# Nanobody variants against a Xanthomonadaceae phosphohydrolase

The nanobody covers a largely helical face of a Xanthomonadaceae phosphohydrolase, where exposed aromatic and leucine side chains lie among loops and several arginines. All structures are computed, and every statement about binding comes from a prediction rather than a measurement.

Target: MNRELSEAGIVVEEAQIESIFAEWRQALGAEYAGYRGHVYRVFNCCLRLRDCDADERRKLAIALVFHDIGLWSARTLDYLPPSEAEAVAWLARNGLAAWSDEIAMMIRMHHRIRHWRDPATPLVETLRRADLIDFSLGAYSGGLPRAFLRELSAAIPNAGFHRFLLRAGFGWFLRHPLRPTPFLRW

Starting nanobody: QVQLQESGGGLVQAGGSLRLSCAASGTSFKALIMGWYRQAPGKERELVAGIYLDGTSEYADSVKGRFTISRDNAKNTVYLQMNSLKPEDTAVYYCAVLAVYEDEDEGRALYWGQGTQVTVSS

In silico complex, binder last:
């Protein structure tokens, strides 16, 4: 329930997101502001794509903080398995193990190129689409109003996150020429 | 869906320059990331340079300071200006485009060009 809104109704602080980031701020280091901004922009897109109940909202908050965390926890561009592992461990420690399969799937599939069609797990597609909106810098709108996307970027500016991803992908390619873009699923 | 037309390769002496071009054509897409990869004989394809829709760009260390990537969003065209060429730059250069679609069923797709040969003689 604890949250902070901008004048445009953009969520700029969510208690569940902040409580997990408190555990990860030091590990994220210089990239903390960029990643936090990315998480909040995607979170706001999710909430506009789907009328979420309290559990769904909380699942999105948890999944989003962890969805790219493997970049820092395992220091690898093959970061989806480590991201899933950190999320599942956190859920177990916090009495939410029943959500592990769904949240792991949300993380595993968020870079999937094609639409996720399983109606039993709608948050997987909600998160995937919302992440694509932010990854595309709003060029892909996901069906959201352009006015909303403008207000979102004004309230939560990109702090160099897309440049970080572009640079990180180059580094992985040079070290792992057989797996040039491991964070994109084709 | 999206077709890529590459041009500008060829033979050049070391220290010379070439400019590669790649035009993306199709319907109902935006070229989010455009870039160049290269593949030398017996080696894996490697990323040379990439550029986001907003002009944000990055380069492989081996080409920084010598190569410049740019794009013309009105023409959906990416360019690679290659200066101070070395024999080690000899490779087939491939245009790559990550396209995004408004259609919910596609979302995004990666496209590759046919490749253009760049040969730098010593």

Numbering is sequential along each chain, not by an antibody scheme. Each variant is built on and compared with the parent, the best design so far.

Variant 1. The swap is V to D at position 100, in CDR3, where the valine packs against target Y140. It yields a far looser predicted binder, and the parent stays. No reliable pose emerges, probably because a carboxylate is costly to bury beside an aromatic ring.

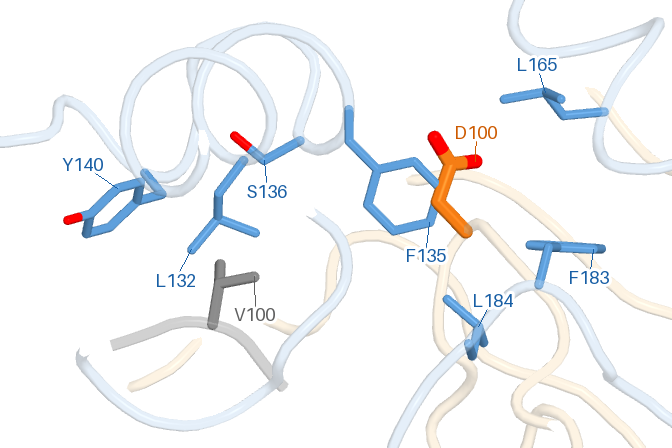
V to D at position 100, overlaid on the parent's pose near target F135, S136 and Y140, with the old side chain gray, the new one orange and target residues blue. The close-ups each come from a single predicted structure, whose polar contacts are dashed; the text follows the consensus of the predictions, so the two can differ.

Variant 2. The swaps are L to D at position 32 (CDR1) and A to H at position 109 (CDR3). The leucine rests on target F135 and S136; the alanine makes no lasting contact. According to the model, the pair likely enhances binding, and this becomes the parent. Binder D32 meets target S136 and A139, H109 stays clear, and binder I33 now reaches target F135. Less bulk at 32 may let neighbors settle closer, though neither swap is tested alone.

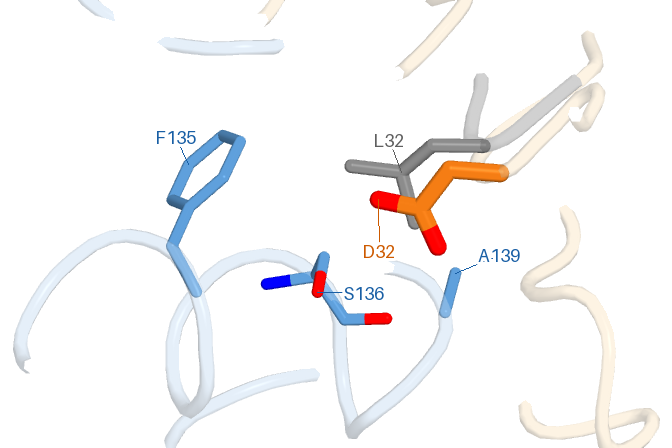
L to D at position 32, with target F135, S136 and A139.

Variant 3. The swap is L to F at position 110, in CDR3, where the leucine touches target F173 and L174. The prediction classes it as affinity-neutral, so the parent is kept. The ring lies against target F170 and F173, apparently trading one hydrophobic contact for another.

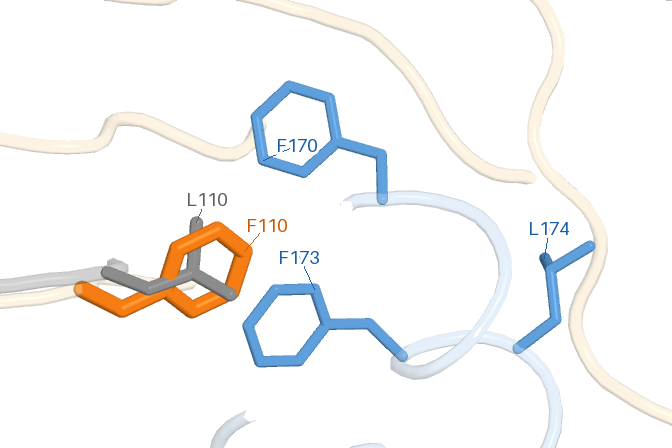
L to F at position 110, with target F170, F173 and L174.

Variant 4. The swaps are Y to I at position 52 (CDR2) and E to I at position 102 (CDR3). The tyrosine hydrogen-bonds to the target's F135 backbone and packs against S136, L137, H162 and L166. The glutamate touches target Y140, hydrogen-bonds to S141 and G142, and pairs with R146. With both swaps, the modelled binder appears to hold far less tightly, and the parent stands. No dependable pose is found. Isoleucine cannot make either side chain's hydrogen bonds, so either loss could be responsible.

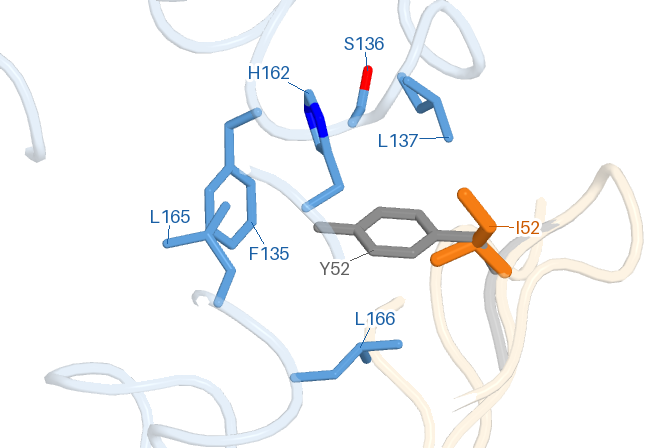
Y to I at position 52, overlaid on the parent's pose near target F135, L137, H162 and L166.

Variant 5. The swaps are S to P at position 57 and E to S at position 58, both in CDR2. The serine's backbone hydrogen-bonds to target R163, while the glutamate forms salt bridges with R163 and R167 and leans on L166. Compared with the parent, the variant shows a large loss of predicted affinity and is dropped. The model cannot place it with confidence. Proline may distort the backbone and serine removes the charge, but their effects cannot be separated.

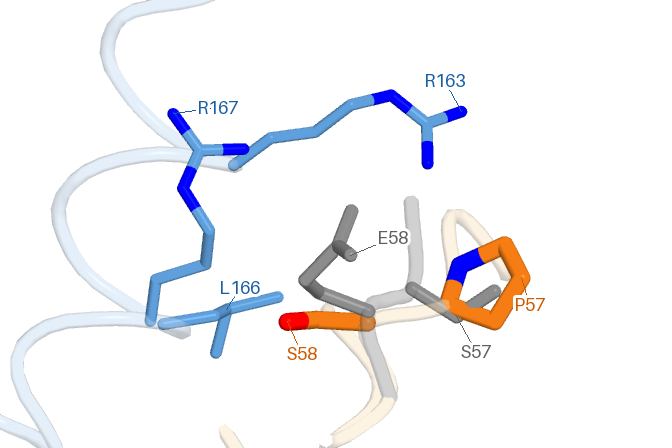
S to P at position 57 and E to S at position 58, overlaid on the parent's pose near target R163, L166 and R167.

Variant 6. The swaps are L to I at position 53 (CDR2) and R to I at position 108 (CDR3). The leucine touches target A139; the arginine hydrogen-bonds to target H111 and lies against L132. What they produce is weaker predicted binding, so neither is kept. The pose shifts, neither isoleucine holds a contact, and binder I33 and Y37 leave target F135 and F170. The shift may matter more than either side chain's own contacts.

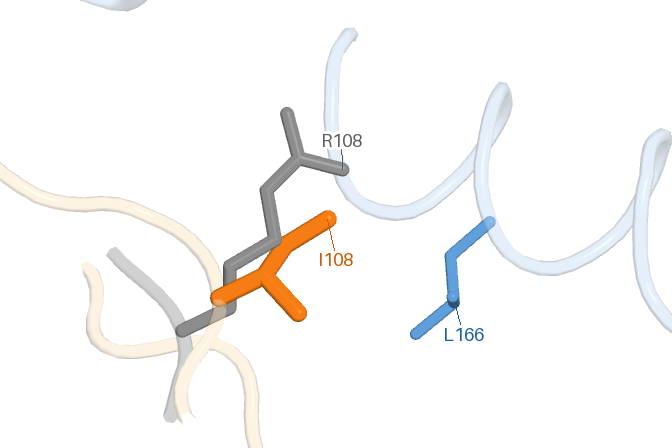
R to I at position 108, with the parent overlaid on the new pose and target L166 drawn.

Variant 7. The swap is D to S at position 54, in CDR2, where the aspartate only grazes target L137. It yields a looser binder in the model, and the parent stays. Serine grazes the same residue, so the contacts do not explain the loss.

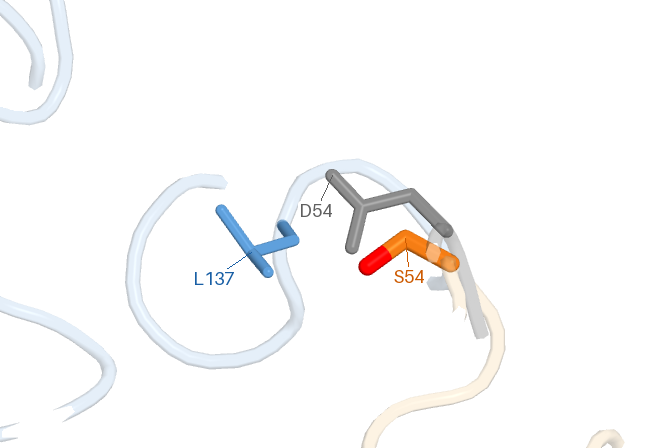
D to S at position 54, with target L137.

Variant 8. The swap is E to F at position 58, whose glutamate pairs with target R163 and R167 and touches L166. The model says this likely diminishes binding greatly, and it is discarded. No convincing pose remains. This single swap suggests that a hydrophobic ring cannot replace an acid between these arginines.

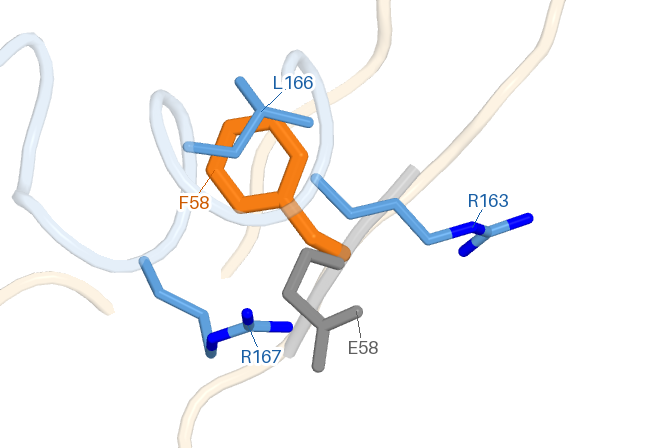
E to F at position 58, overlaid on the parent's pose near target R163, L166 and R167.

Variant 9. The swap is D to G at position 32, where the aspartate sits against target S136 and A139. It is classed as affinity-enhancing in the prediction and becomes the parent. Glycine only brushes A139, while binder framework residues Y37 and E46 gain contacts with target F173 and L174. Removing a charge that has no salt-bridge partner may help, as may the extra room.

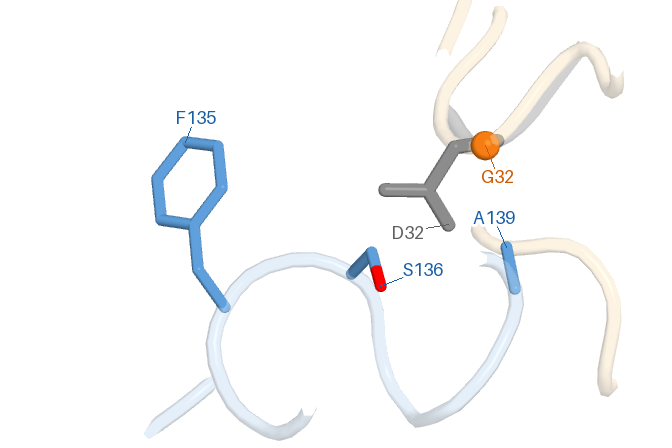
D to G at position 32, with target F135, S136 and A139.

Variant 10. The swap is D to V at position 105, in CDR3, where the aspartate skims target I113, R114 and H115. With it, the modelled binder appears to bind about as tightly, and the parent is retained. The valine's backbone hydrogen-bonds to target H115, a bond that needs no particular side chain, which may explain the tolerance.

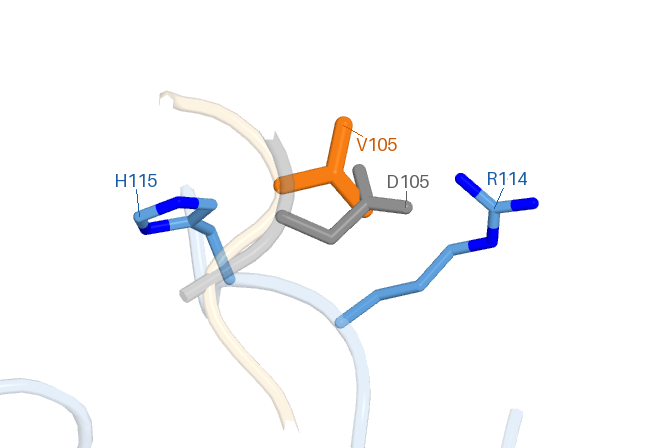
D to V at position 105, with target R114 and H115.

Variant 11. The swaps are E to Y at position 58 and D to Y at position 105. The glutamate touches target L166 and pairs with R167; the aspartate lies lightly along target I113 to H115. Against the parent, the variant shows a loss of predicted affinity and is set aside. Binder Y58 keeps the packing but not the salt bridge, and Y105 makes a backbone bond to target H115. Variants 8 and 10 point to the lost acid at 58 as the likelier cause.

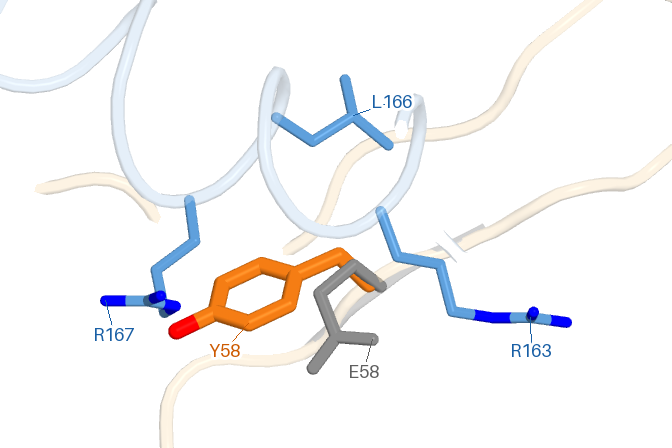
E to Y at position 58, with target R163, L166 and R167.

Variant 12. The swaps are Y to W at position 52 and V to L at position 100. The tyrosine contacts target S136, L137, H162 and L166, and the valine target A139 and Y140. They produce much weaker computed binding, leaving the parent in place. The tryptophan packs broadly, adding target F135 and L165, and the leucine moves to F135 and S136, but binder E102 loses its hydrogen bonds to target S141. Added bulk at either site may push CDR3 out of position.

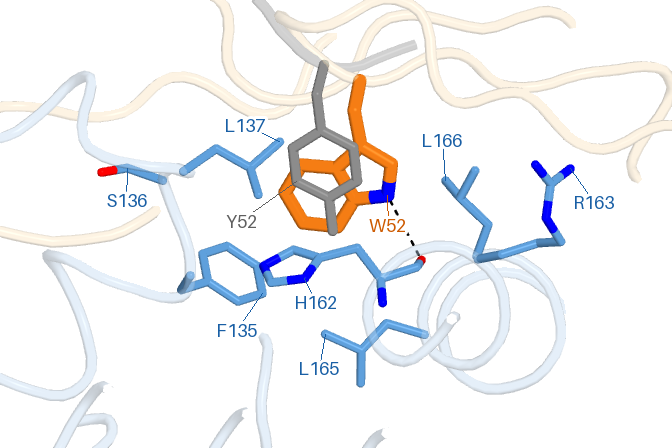
Y to W at position 52, with target F135, L137, H162, L165 and L166.

Variant 13. The swaps are E to T at position 106 and L to I at position 110. The glutamate contacts target H115, R128, R129 and Y140 but sits near the like-charged E125; the leucine touches target F173. Together they yield a predicted binder equivalent to the parent, which stays. The threonine just reaches target I113 and the isoleucine has no stable partner, so the lost contacts seem to contribute little overall.

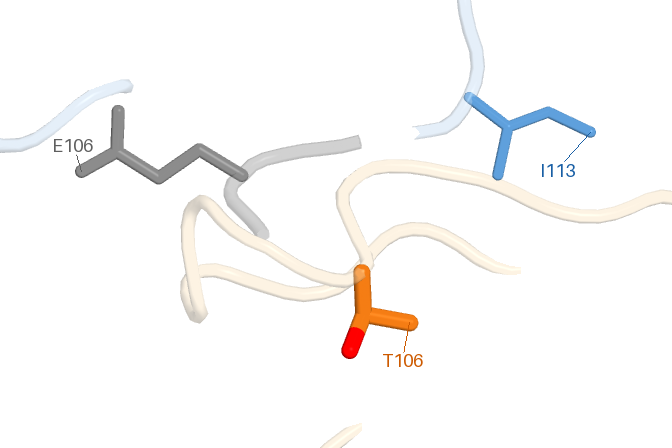
E to T at position 106, with the parent overlaid on the new pose and target I113 drawn.

Variant 14. The swaps are G to V at position 32 and E to D at position 58. The glycine scarcely meets target A139, and the glutamate touches target L166 and pairs with R167. By the model's account, they likely enhance binding, and this becomes the parent. The valine packs on target S136, and the aspartate keeps the R167 salt bridge while touching R163 and L166. Binder Y52 regains its bond to the target's F135 backbone. A compact nonpolar group and a shorter acid may seat both loops better, though neither earns the credit alone.

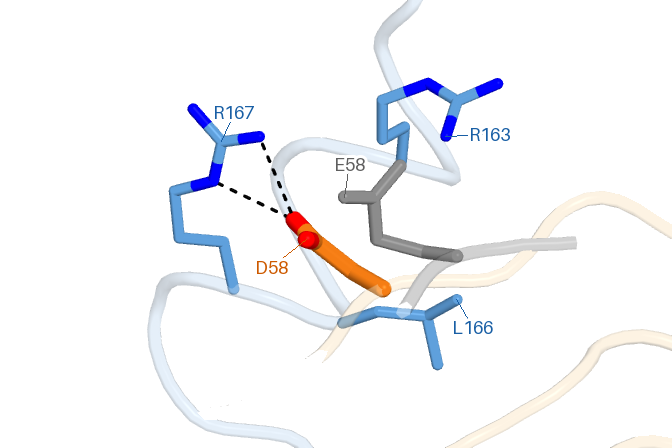
E to D at position 58, with target R163, L166 and R167.

Variant 15. The swap is R to T at position 108, where the arginine hydrogen-bonds to target H111, pairs with D131 and packs against L132 and F135. It is predicted to be affinity-neutral, and the parent stays. Threonine keeps only the F135 contact, while binder E106 picks up target H115 and R128, which may compensate.

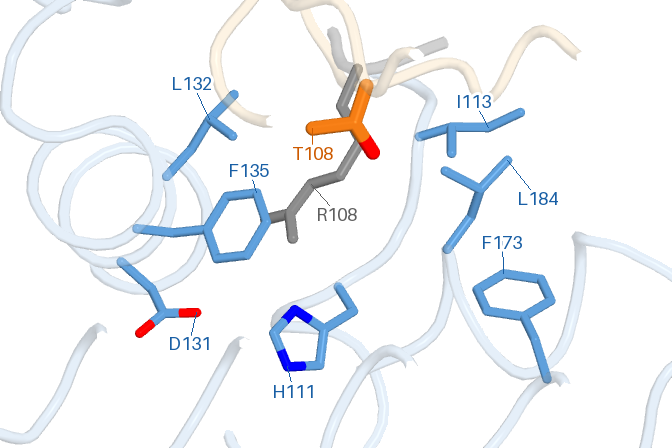
R to T at position 108, with target H111, D131, L132 and F135.

The best design is variant 14, which carries V32, D58 and H109. It has a confidently modelled interface and is predicted to bind far better than the start.

Final nanobody: QVQLQESGGGLVQAGGSLRLSCAASGTSFKAVIMGWYRQAPGKERELVAGIYLDGTSDYADSVKGRFTISRDNAKNTVYLQMNSLKPEDTAVYYCAVLAVYEDEDEGRHLYWGQGTQVTVSS

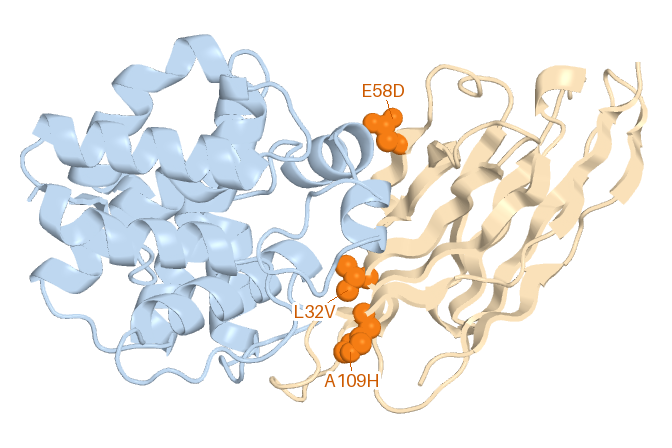
The final complex, with the target pale blue, the binder pale orange and side chains that differ from the start as orange spheres.

The predictions favor a binder that covers the target's hydrophobic F135, L166 and F170, here with I33, Y37, L47 and L98, and places an acid at 58 against target R167. They favor a small side chain at 32, preferably uncharged, valine at 100 against target Y140, and D54 left in place. Binder Y52, S57 and E102 make hydrogen bonds that appear worth keeping, although they are changed only in paired swaps. Binder positions 105, 106, 108 and 110 each tolerate at least one substitution with no predicted gain. The swaps to avoid are an acid at 100, an aromatic ring at 58, and enlarging 52 and 100 together.